Side-chain replacements in an antibody Fv designed against a putative pterin-4-alpha-carbinolamine dehydratase

The target is a putative pterin-4-alpha-carbinolamine dehydratase from Alphaproteobacteria. The Fv is modelled on a site that spans an N-terminal helix, the following loop and the face of a β-sheet. All structures and outcomes described here are computed predictions, and none is an experimental measurement.

Target sequence: MYKKLNLEELLTTLSGWQEVDGREAIYKKITFKDFDEAFKAMIKIAEKAQQMNHHPEWFNVYNKLEITLTTHDAGGVTSYDQELASFIDAVCN

Starting Fv: VH: QVQLQQSGAELVKPGASVKISCKASGVSLTTHPVNWVKQRPGKGLEWIGQINIANGDTNYNGKFKGKATLTADKSSSTAYMQLSSLSSEDSAVYFCAREAVNPFGPGIGYWGQGTSVTVSS VL: DIQMTQTTSSLSASLGDRVTISCRASQDIYYDLNWYQQKPDGTVKLLIYYTSYLVSGVPSRFSGSGSGTDYSLTISNLEQEDIATYFCQQETDDHWTFGGGTKLEIK

The predicted pose of the binder on its target:
């Protein structure tokens, strides 16, 4: 089963992820070349999220994608969020 | 609650350097980037750059490369900006700011009180 | 770099008025436009992000609109506390550029 992680320690191992103020969640804003590249990345992230049965909160305008990860049932950030965040970094770098 | 406290006003001579500090109280800065902004009297806001205190990564406005150097001390949750080779164009109020991170727009949300730098001969 | 222009440097209006502050980008910024308020004491806060999304806690009399290169901030039913300088800002190219600001005064 999953367990809550230490946010500060986790964030030092990720690139560009930040703590959400007032909420135990991690967040990243990603800038793509254009909408086509943002949407291609979203498709890959959606496939991974569905495989994990663990889905992001996200927002897209044109070439910007904002992603928030948390595990609602745990009331915090877990290894599921870490795995999806790592995948997002690999797809979007 | 996040509170950003900047070092005090500086009066310096042309050609000198100055180092401004920005310290959070109540929370660590290591989970959020620290941004620096310049405002000359009667002028608008200029973004200087940002630093990720956790890993030291920086992103600069090209106009300020060579003028500003951003550093951090992770253990004291303090960010620093050094301004070098000062001239009258560098006289301004300098702000540090931490982003207010939320799902819908993590613009600059928490600002320090500002540090006045005056360059005079 | 993308340049942001606020051609009006100051505005005077009466309490209760509706005012519109304009901002123009040197190229298309695809709605990636924020509005900031700087009070006379120097404090700065974000009002609106992505053109039209109101930050939580900001009064609903503030609104934003625009597209392409042309954006605006509208304040309806102007109040005394709205005395401030308003800046637009973009980050489409991973650099942040502010407009020159529009100072709002109440007659």
């Amino acid at each position: 089963m999953y367990k809550k992680l230490n946010l500060e320690e986790l964030l030092t191992t990720l690139s560009g992820w930040q703590e959400v103020d007032g909420r135990e969640a991690i967040y990243k804003k990603i800038t793509f070349k254009d909408f086509d590249e943002a949407f291609k990345a979203m498709i890959k992230i959606a496939e991974k999220a569905q495989q994990m049965n663990h889905h992001p909160e996200w927002f897209n305008v044109y070439n910007k994608l904002e992603i928030t990860l948390t595990t609602h049932d745990a009331g915090g950030v877990t290894s599921y969020d870490q795995e999806l965040a790592s995948f997002i970094d690999a797809v979007c770098n | 609650q996040v509170q950003l406290q900047q070092s005090g006003a500086e009066l310096v001579k042309p050609g000198a350097s100055v180092k401004i500090s920005c310290k959070a109280s109540g929370v660590s800065l290591t989970t959020h980037p620290v941004n620096w902004v310049k405002q000359r009297p009667g002028k608008g806001l200029e973004w200087i750059g940002q630093i990720n205190i956790a890993n030291g990564d920086t992103n600069y406005n090209g106009k300020f490369k060579g003028k500003a150097t951003l550093t951090a001390d992770k253990s004291s949750s303090t960010a620093y900006m050094q301004l070098s080779s000062l001239s009258s164009e560098d006289s301004a109020v300098y702000f540090c700011a931490r982003e207010a991170v939320n799902p819908f727009g993590p613009g600059i949300g928490y600002w320090g009180q500002g540090t006045s730098v005056t360059v005079s001969s | 770099d993308i340049q942001m222009t606020q051609t009006t440097s100051s505005l005077s209006a009466s309490l209760g008025d509706r005012v519109t502050i304009s901002c123009r980008a040197s190229q298309d910024i695809y709605y990636d436009l924020n509005w900031y308020q700087q009070k006379p004491d120097g404090t700065v806060k974000l009002l609106i992000y992505y053109t039209s999304y109101l930050v939580s806690g900001v009064p609903s009399r503030f609104s934003g609109s625009g597209s392409g290169t042309d954006y605006s901030l509208t304040i309806s039913n102007l109040e005394q506390e709205d005395i401030a300088t308003y800046f637009c800002q973009q980050e489409t190219d991973d650099h942040w550029t502010f407009g020159g600001g529009t100072k709002l005064e109440i007659k």

Numbering is sequential along each chain and follows no antibody scheme. Binder residues carry the prefix VH or VL, and unprefixed residues belong to the target. Initially, VH meets helix residues E8 and L11, the acidic stretch from Q18 to D21, and Y27 and E66 on the sheet, while VL covers sheet residues including K29, F59 and K64. Each variant is compared with the parent sequence, the best design up to that point.

Variant 1. VH V101Y replaces a CDR-H3 valine that packs against Q18, V20 and Y27 and hydrogen-bonds to D21 through its backbone. VL Y30Q replaces a CDR-L1 tyrosine resting on Y62. Relative to the parent sequence, the variant is predicted to bind far worse and is dropped. No reliable binding arrangement emerges. Tyrosine may be too large for the valine's niche, although the loss of the VL ring could also contribute.

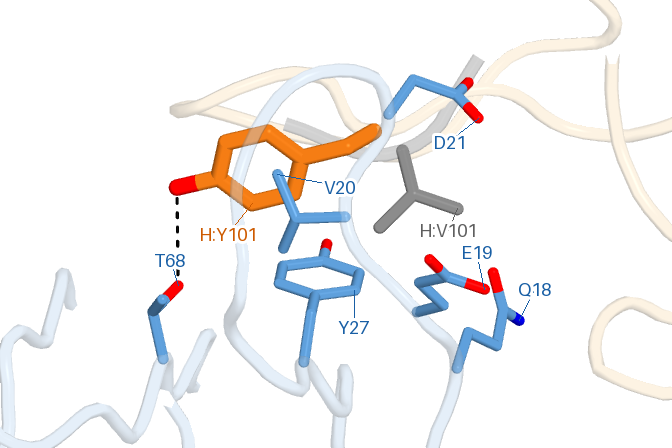
VH V101Y near target Q18, V20, D21 and Y27, with the old side chain gray, the new one orange and target residues blue. Dashes in these pictures mark polar contacts in a single prediction; the description keeps to bonds found in a majority of the models.

Variant 2. VH A54N alters a CDR-H2 residue that grazes T12, and VH R98Y removes a CDR-H3 salt bridge to D21. In the presence of both, predicted binding appears greatly diminished, and the parent stands. The complex cannot be modelled with confidence. Losing the charge opposite D21 is a plausible cause, but neither replacement is tested alone.

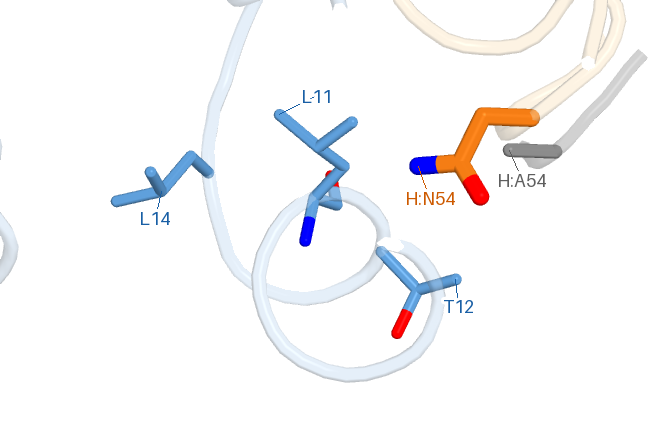
VH A54N near target L11, T12 and L14, with the variant laid onto the earlier design's pose.

Variant 3. VH A100L and VH F104R alter CDR-H3 residues that lie loosely against D21 and against F59 and E66, respectively. With these introduced, the predicted verdict for binding is improvement, and both are carried forward. VH L100 packs against D21, while VH R104 only skims E66. CDR-H1 gains contacts with E8 and E19, and VL Y50 loses its hold on E66. Fuller packing and added positive charge near an acidic surface could each explain the gain.

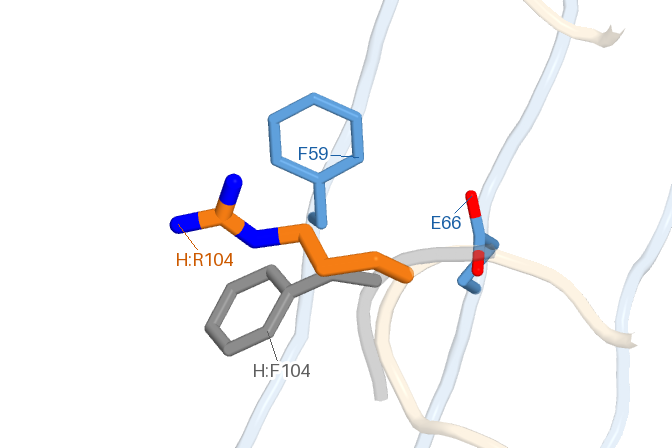
VH F104R beside target F59 and E66.

Variant 4. VH P33F replaces a CDR-H1 proline lying against Q18. Under this replacement, predicted affinity moves sharply upward, and the variant becomes the parent. The phenylalanine covers both G16 and Q18, and its backbone hydrogen-bonds to Q18. VH T31 and VH A54 also pack more closely against the helix. The ring probably exploits the room left by G16, which has no side chain, and removing proline makes a backbone NH available.

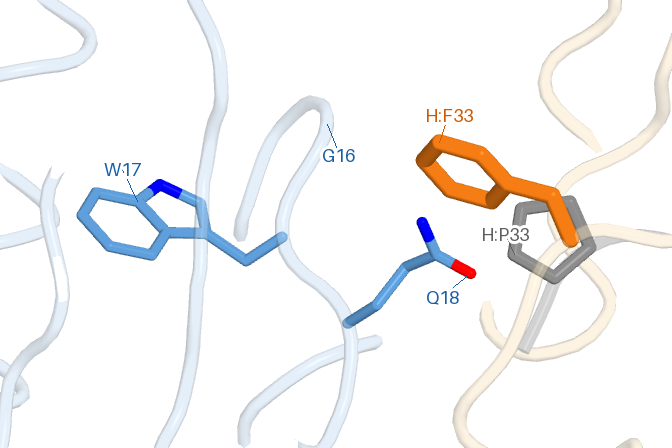
VH P33F beside target G16, W17 and Q18.

Variant 5. VL D32E lengthens a CDR-L1 residue that forms salt bridges with K29 and K64. VL E91S shortens a CDR-L3 residue whose backbone bonds to K29. Modelling suggests that the binder roughly retains its affinity, so neither is adopted. Both salt bridges and the backbone bond persist, which probably explains the tolerance, although VL E32 comes close to the like-charged E66.

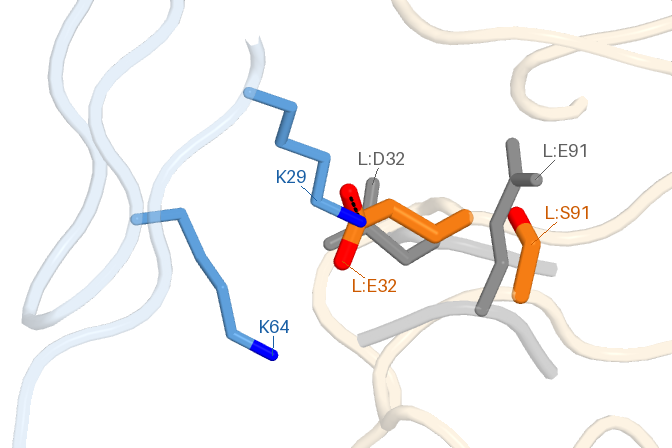
VL D32E and VL E91S with target K29 and K64.

Variant 6. VH R98K changes the salt-bridge partner of D21, and VH N102G removes a CDR-H3 side chain that brushes Y27 and E66. Carrying both, the binder is predicted to be impaired in binding, and the parent is kept. Lysine preserves the salt bridge, but VH L100 stops packing against D21 and VH P106 against Y27. Glycine may loosen the loop, or lysine may support it less well than arginine.

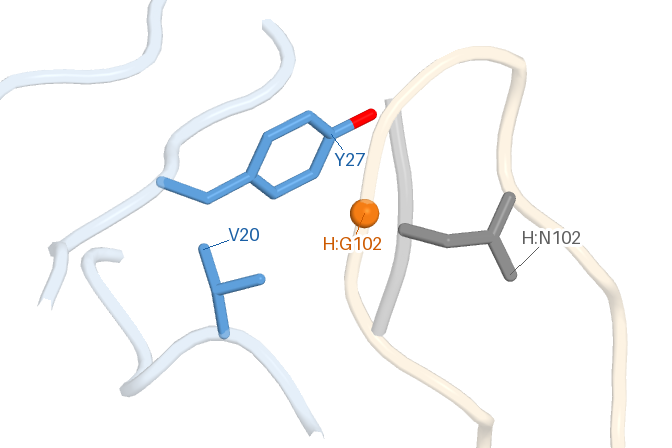
VH N102G near target V20 and Y27.

Variant 7. VH D57E extends a CDR-H2 residue that has no consistent target contact. Relative to the parent sequence, the variant is expected to bind about the same and is not retained. The glutamate reaches S15, packing against it and forming a hydrogen bond. Such a peripheral bond may do little more than replace one to water.

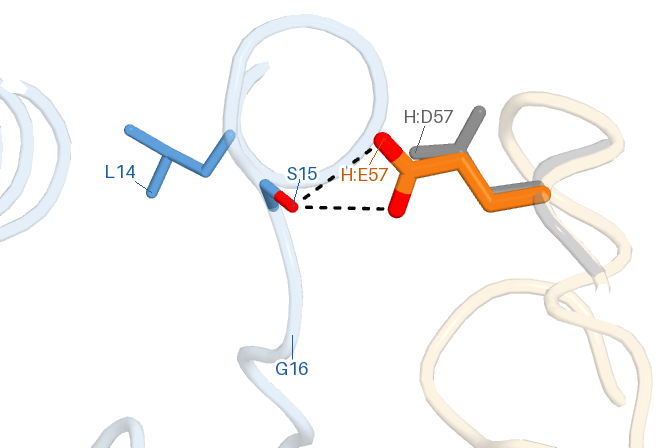
VH D57E near target L14, S15 and G16.

Variant 8. VH S28R alters a CDR-H1 serine with no lasting target contact, and VH N52L alters a CDR-H2 asparagine that lightly touches G16 and W17. In their presence, predicted binding appears enhanced, and both enter the parent sequence. VH R28 forms a salt bridge with E19, whereas VH L52 only grazes W17 and Q18. VH H32 now engages D21, and VH N55 bonds to the L11 backbone. Charge complementarity is an attractive explanation, but the leucine may contribute by repositioning neighbouring residues.

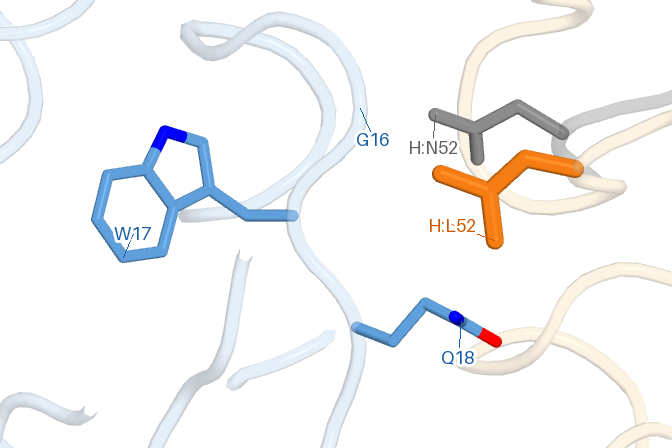
VH N52L near target G16, W17 and Q18.

Variant 9. VH R104K replaces an arginine that now lies against F59, and VL E91M changes the residue whose backbone bonds to K29. With these introduced, the predicted verdict is essentially no change, and the parent stands. The lysine merely brushes E66, and the K29 bond survives, while VH G105 loses its bond to E66 and packing around K64 thins. As in variant 5, VL position 91 seems to act mainly through its backbone.

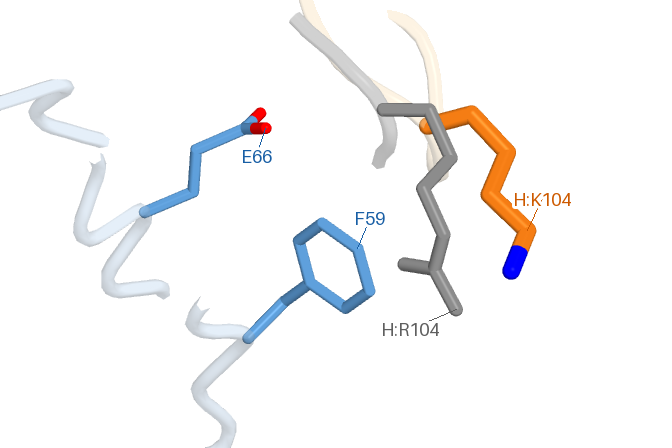
VH R104K beside target F59 and E66.

Variant 10. VH G105I replaces a CDR-H3 glycine whose backbone bonds to Y27 and E66. VL Y50L replaces a CDR-L2 ring resting on F59. Under this pair, predicted affinity moves downward, and both are discarded. Neither new residue keeps a stable target contact, and VH H32 releases D21. A branched side chain may prevent the close approach that glycine allows, and leucine may not reach F59.

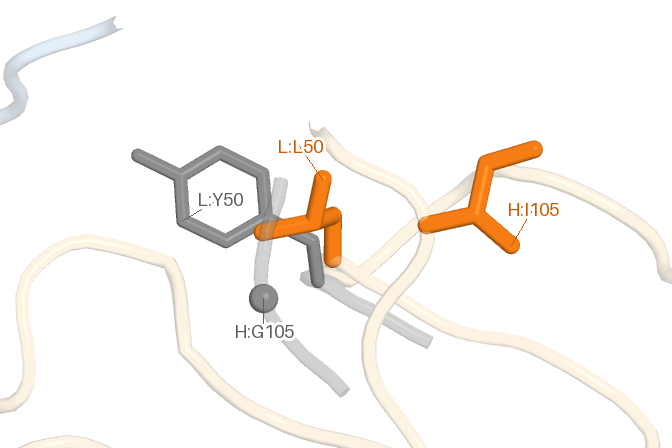
VH G105I and VL Y50L, with the old binder laid onto the new pose and no target residue close enough to be drawn.

Variant 11. VH T30D replaces a CDR-H1 threonine that packs against E8 and hydrogen-bonds to it. Modelling suggests that the binder loses affinity, so the threonine stays. The aspartate scarcely reaches E8, and the contacts of VH H32 with D21 and of VH D57 with the G16 backbone disappear. Repulsion between the two carboxylates is the likely cause.

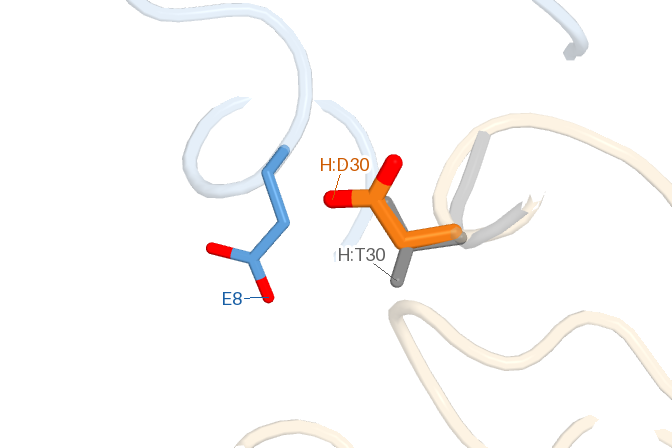
VH T30D beside target E8.

Variant 12. VH H32R replaces a CDR-H1 histidine that packs against and hydrogen-bonds to E19 and D21. VL T92S trims a CDR-L3 residue bonded to K64. Carrying both, the binder is predicted to be about unchanged in binding, and neither is kept. The arginine forms salt bridges with E19 and D21, and the serine preserves the K64 bond. The new bridges may add little because VH R28 and VH R98 already pair with these acids.

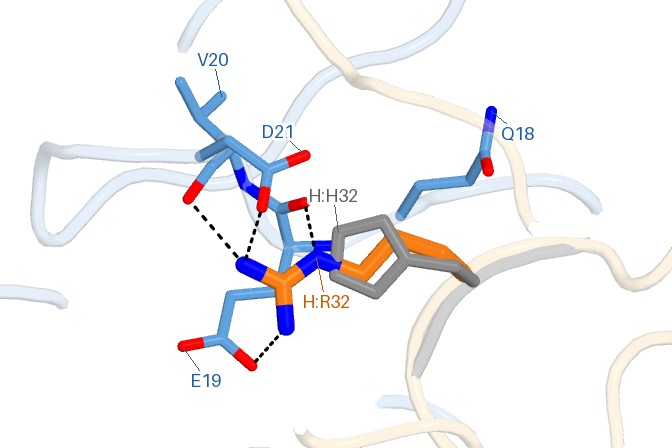
VH H32R with target Q18, E19, V20 and D21.

Variant 13. VH T30N changes the hydrogen-bond partner of E8, and VH V101N makes the residue against Q18, V20 and Y27 polar. Relative to the parent sequence, the variant is predicted to bind worse and is set aside. VH N30 maintains the E8 contacts. VH N101 keeps the backbone bonds to D21 and adds a bond to Q18, but no longer packs against V20 or Y27. This lost hydrophobic contact is the likelier cause, though it is not isolated.

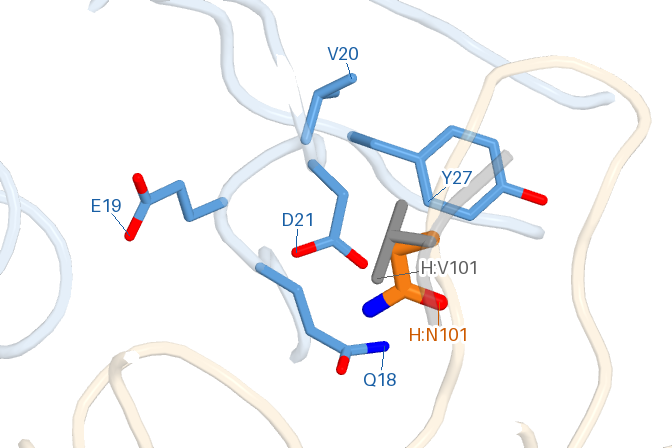
VH V101N among target Q18, V20, D21 and Y27.

Variant 14. VH D57K reverses the charge of a residue now bonded to the G16 backbone. VH V101P replaces the valine that packs against Q18, V20 and Y27 and bonds to D21. In the presence of both, predicted binding appears severely diminished, and the parent is retained. The lysine touches G16 without bonding to it. The proline still meets Q18 and Y27 but loses V20 and the bonds to D21. Its lack of a backbone NH probably breaks that pairing, although the lysine may share responsibility.

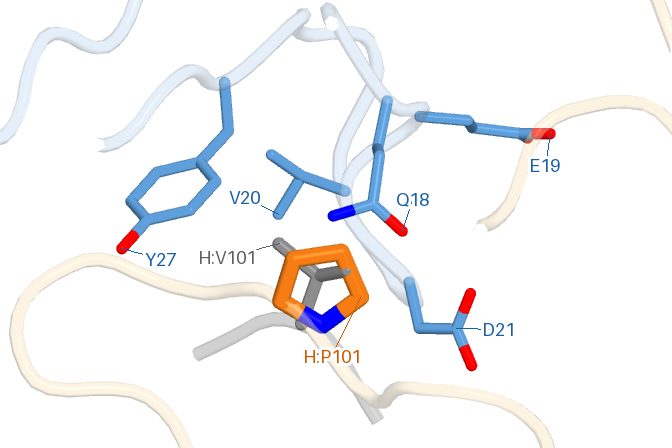
VH V101P among target Q18, V20, D21 and Y27.

Variant 15. VL Y30F removes the hydroxyl from a ring packed against V61, Y62 and K64, and VL T92S again trims the residue bonded to K64. With these introduced, the predicted verdict is no appreciable change, and the parent stands. All these contacts persist, suggesting that the tyrosine hydroxyl and threonine methyl are dispensable.

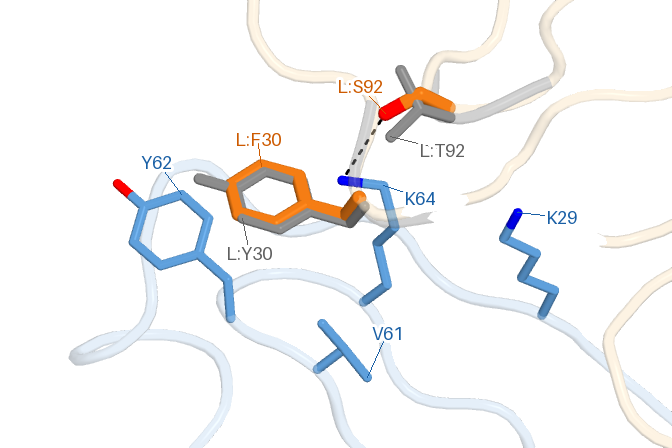
VL Y30F and VL T92S near target K29, V61, Y62 and K64.

The best design overall is variant 8, which carries VH S28R, VH P33F, VH N52L, VH A100L and VH F104R with VL unchanged. It is predicted to bind far better than the starting Fv, through a confidently modelled interface.

Final Fv: VH: QVQLQQSGAELVKPGASVKISCKASGVRLTTHFVNWVKQRPGKGLEWIGQILIANGDTNYNGKFKGKATLTADKSSSTAYMQLSSLSSEDSAVYFCARELVNPRGPGIGYWGQGTSVTVSS VL: DIQMTQTTSSLSASLGDRVTISCRASQDIYYDLNWYQQKPDGTVKLLIYYTSYLVSGVPSRFSGSGSGTDYSLTISNLEQEDIATYFCQQETDDHWTFGGGTKLEIK

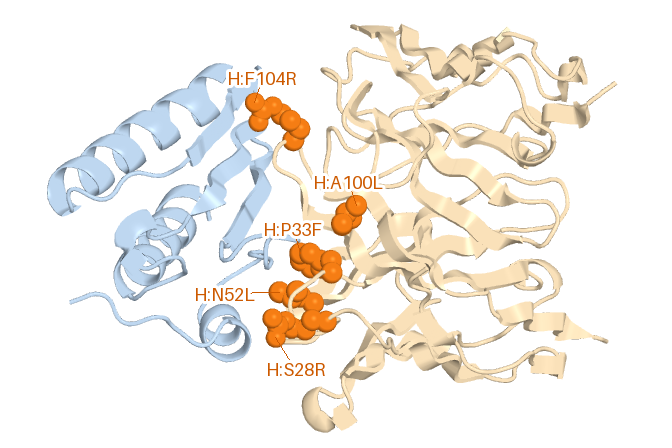
The final complex, with the target pale blue, the binder pale orange and side chains that differ from the start shown as orange spheres.

For this target, the predictions favor a close grip on the stretch from G16 to D21. The clearest single gain comes from an aromatic ring at VH 33, over G16 and Q18. VH 101 appears to need a compact hydrophobic side chain against V20 and Y27, with a backbone free to bond to D21. The favored design also places arginines at VH 28 and VH 98 opposite E19 and D21, leucine at VH 100 against D21, and a neutral hydrogen-bond donor at VH 30 beside E8. On the sheet, it keeps glycine at VH 105, rings at VL 30 and VL 50, and an acid at VL 32 near K29 and K64.

The predictions argue against an acid at VH 30. Less certainly, because these replacements come in pairs, they disfavor bulky, polar or proline residues at VH 101, tyrosine at VH 98, glycine at VH 102 and a branched side chain at VH 105. Extra bonds at the periphery, or to acids that already have partners, bring no evident predicted gain.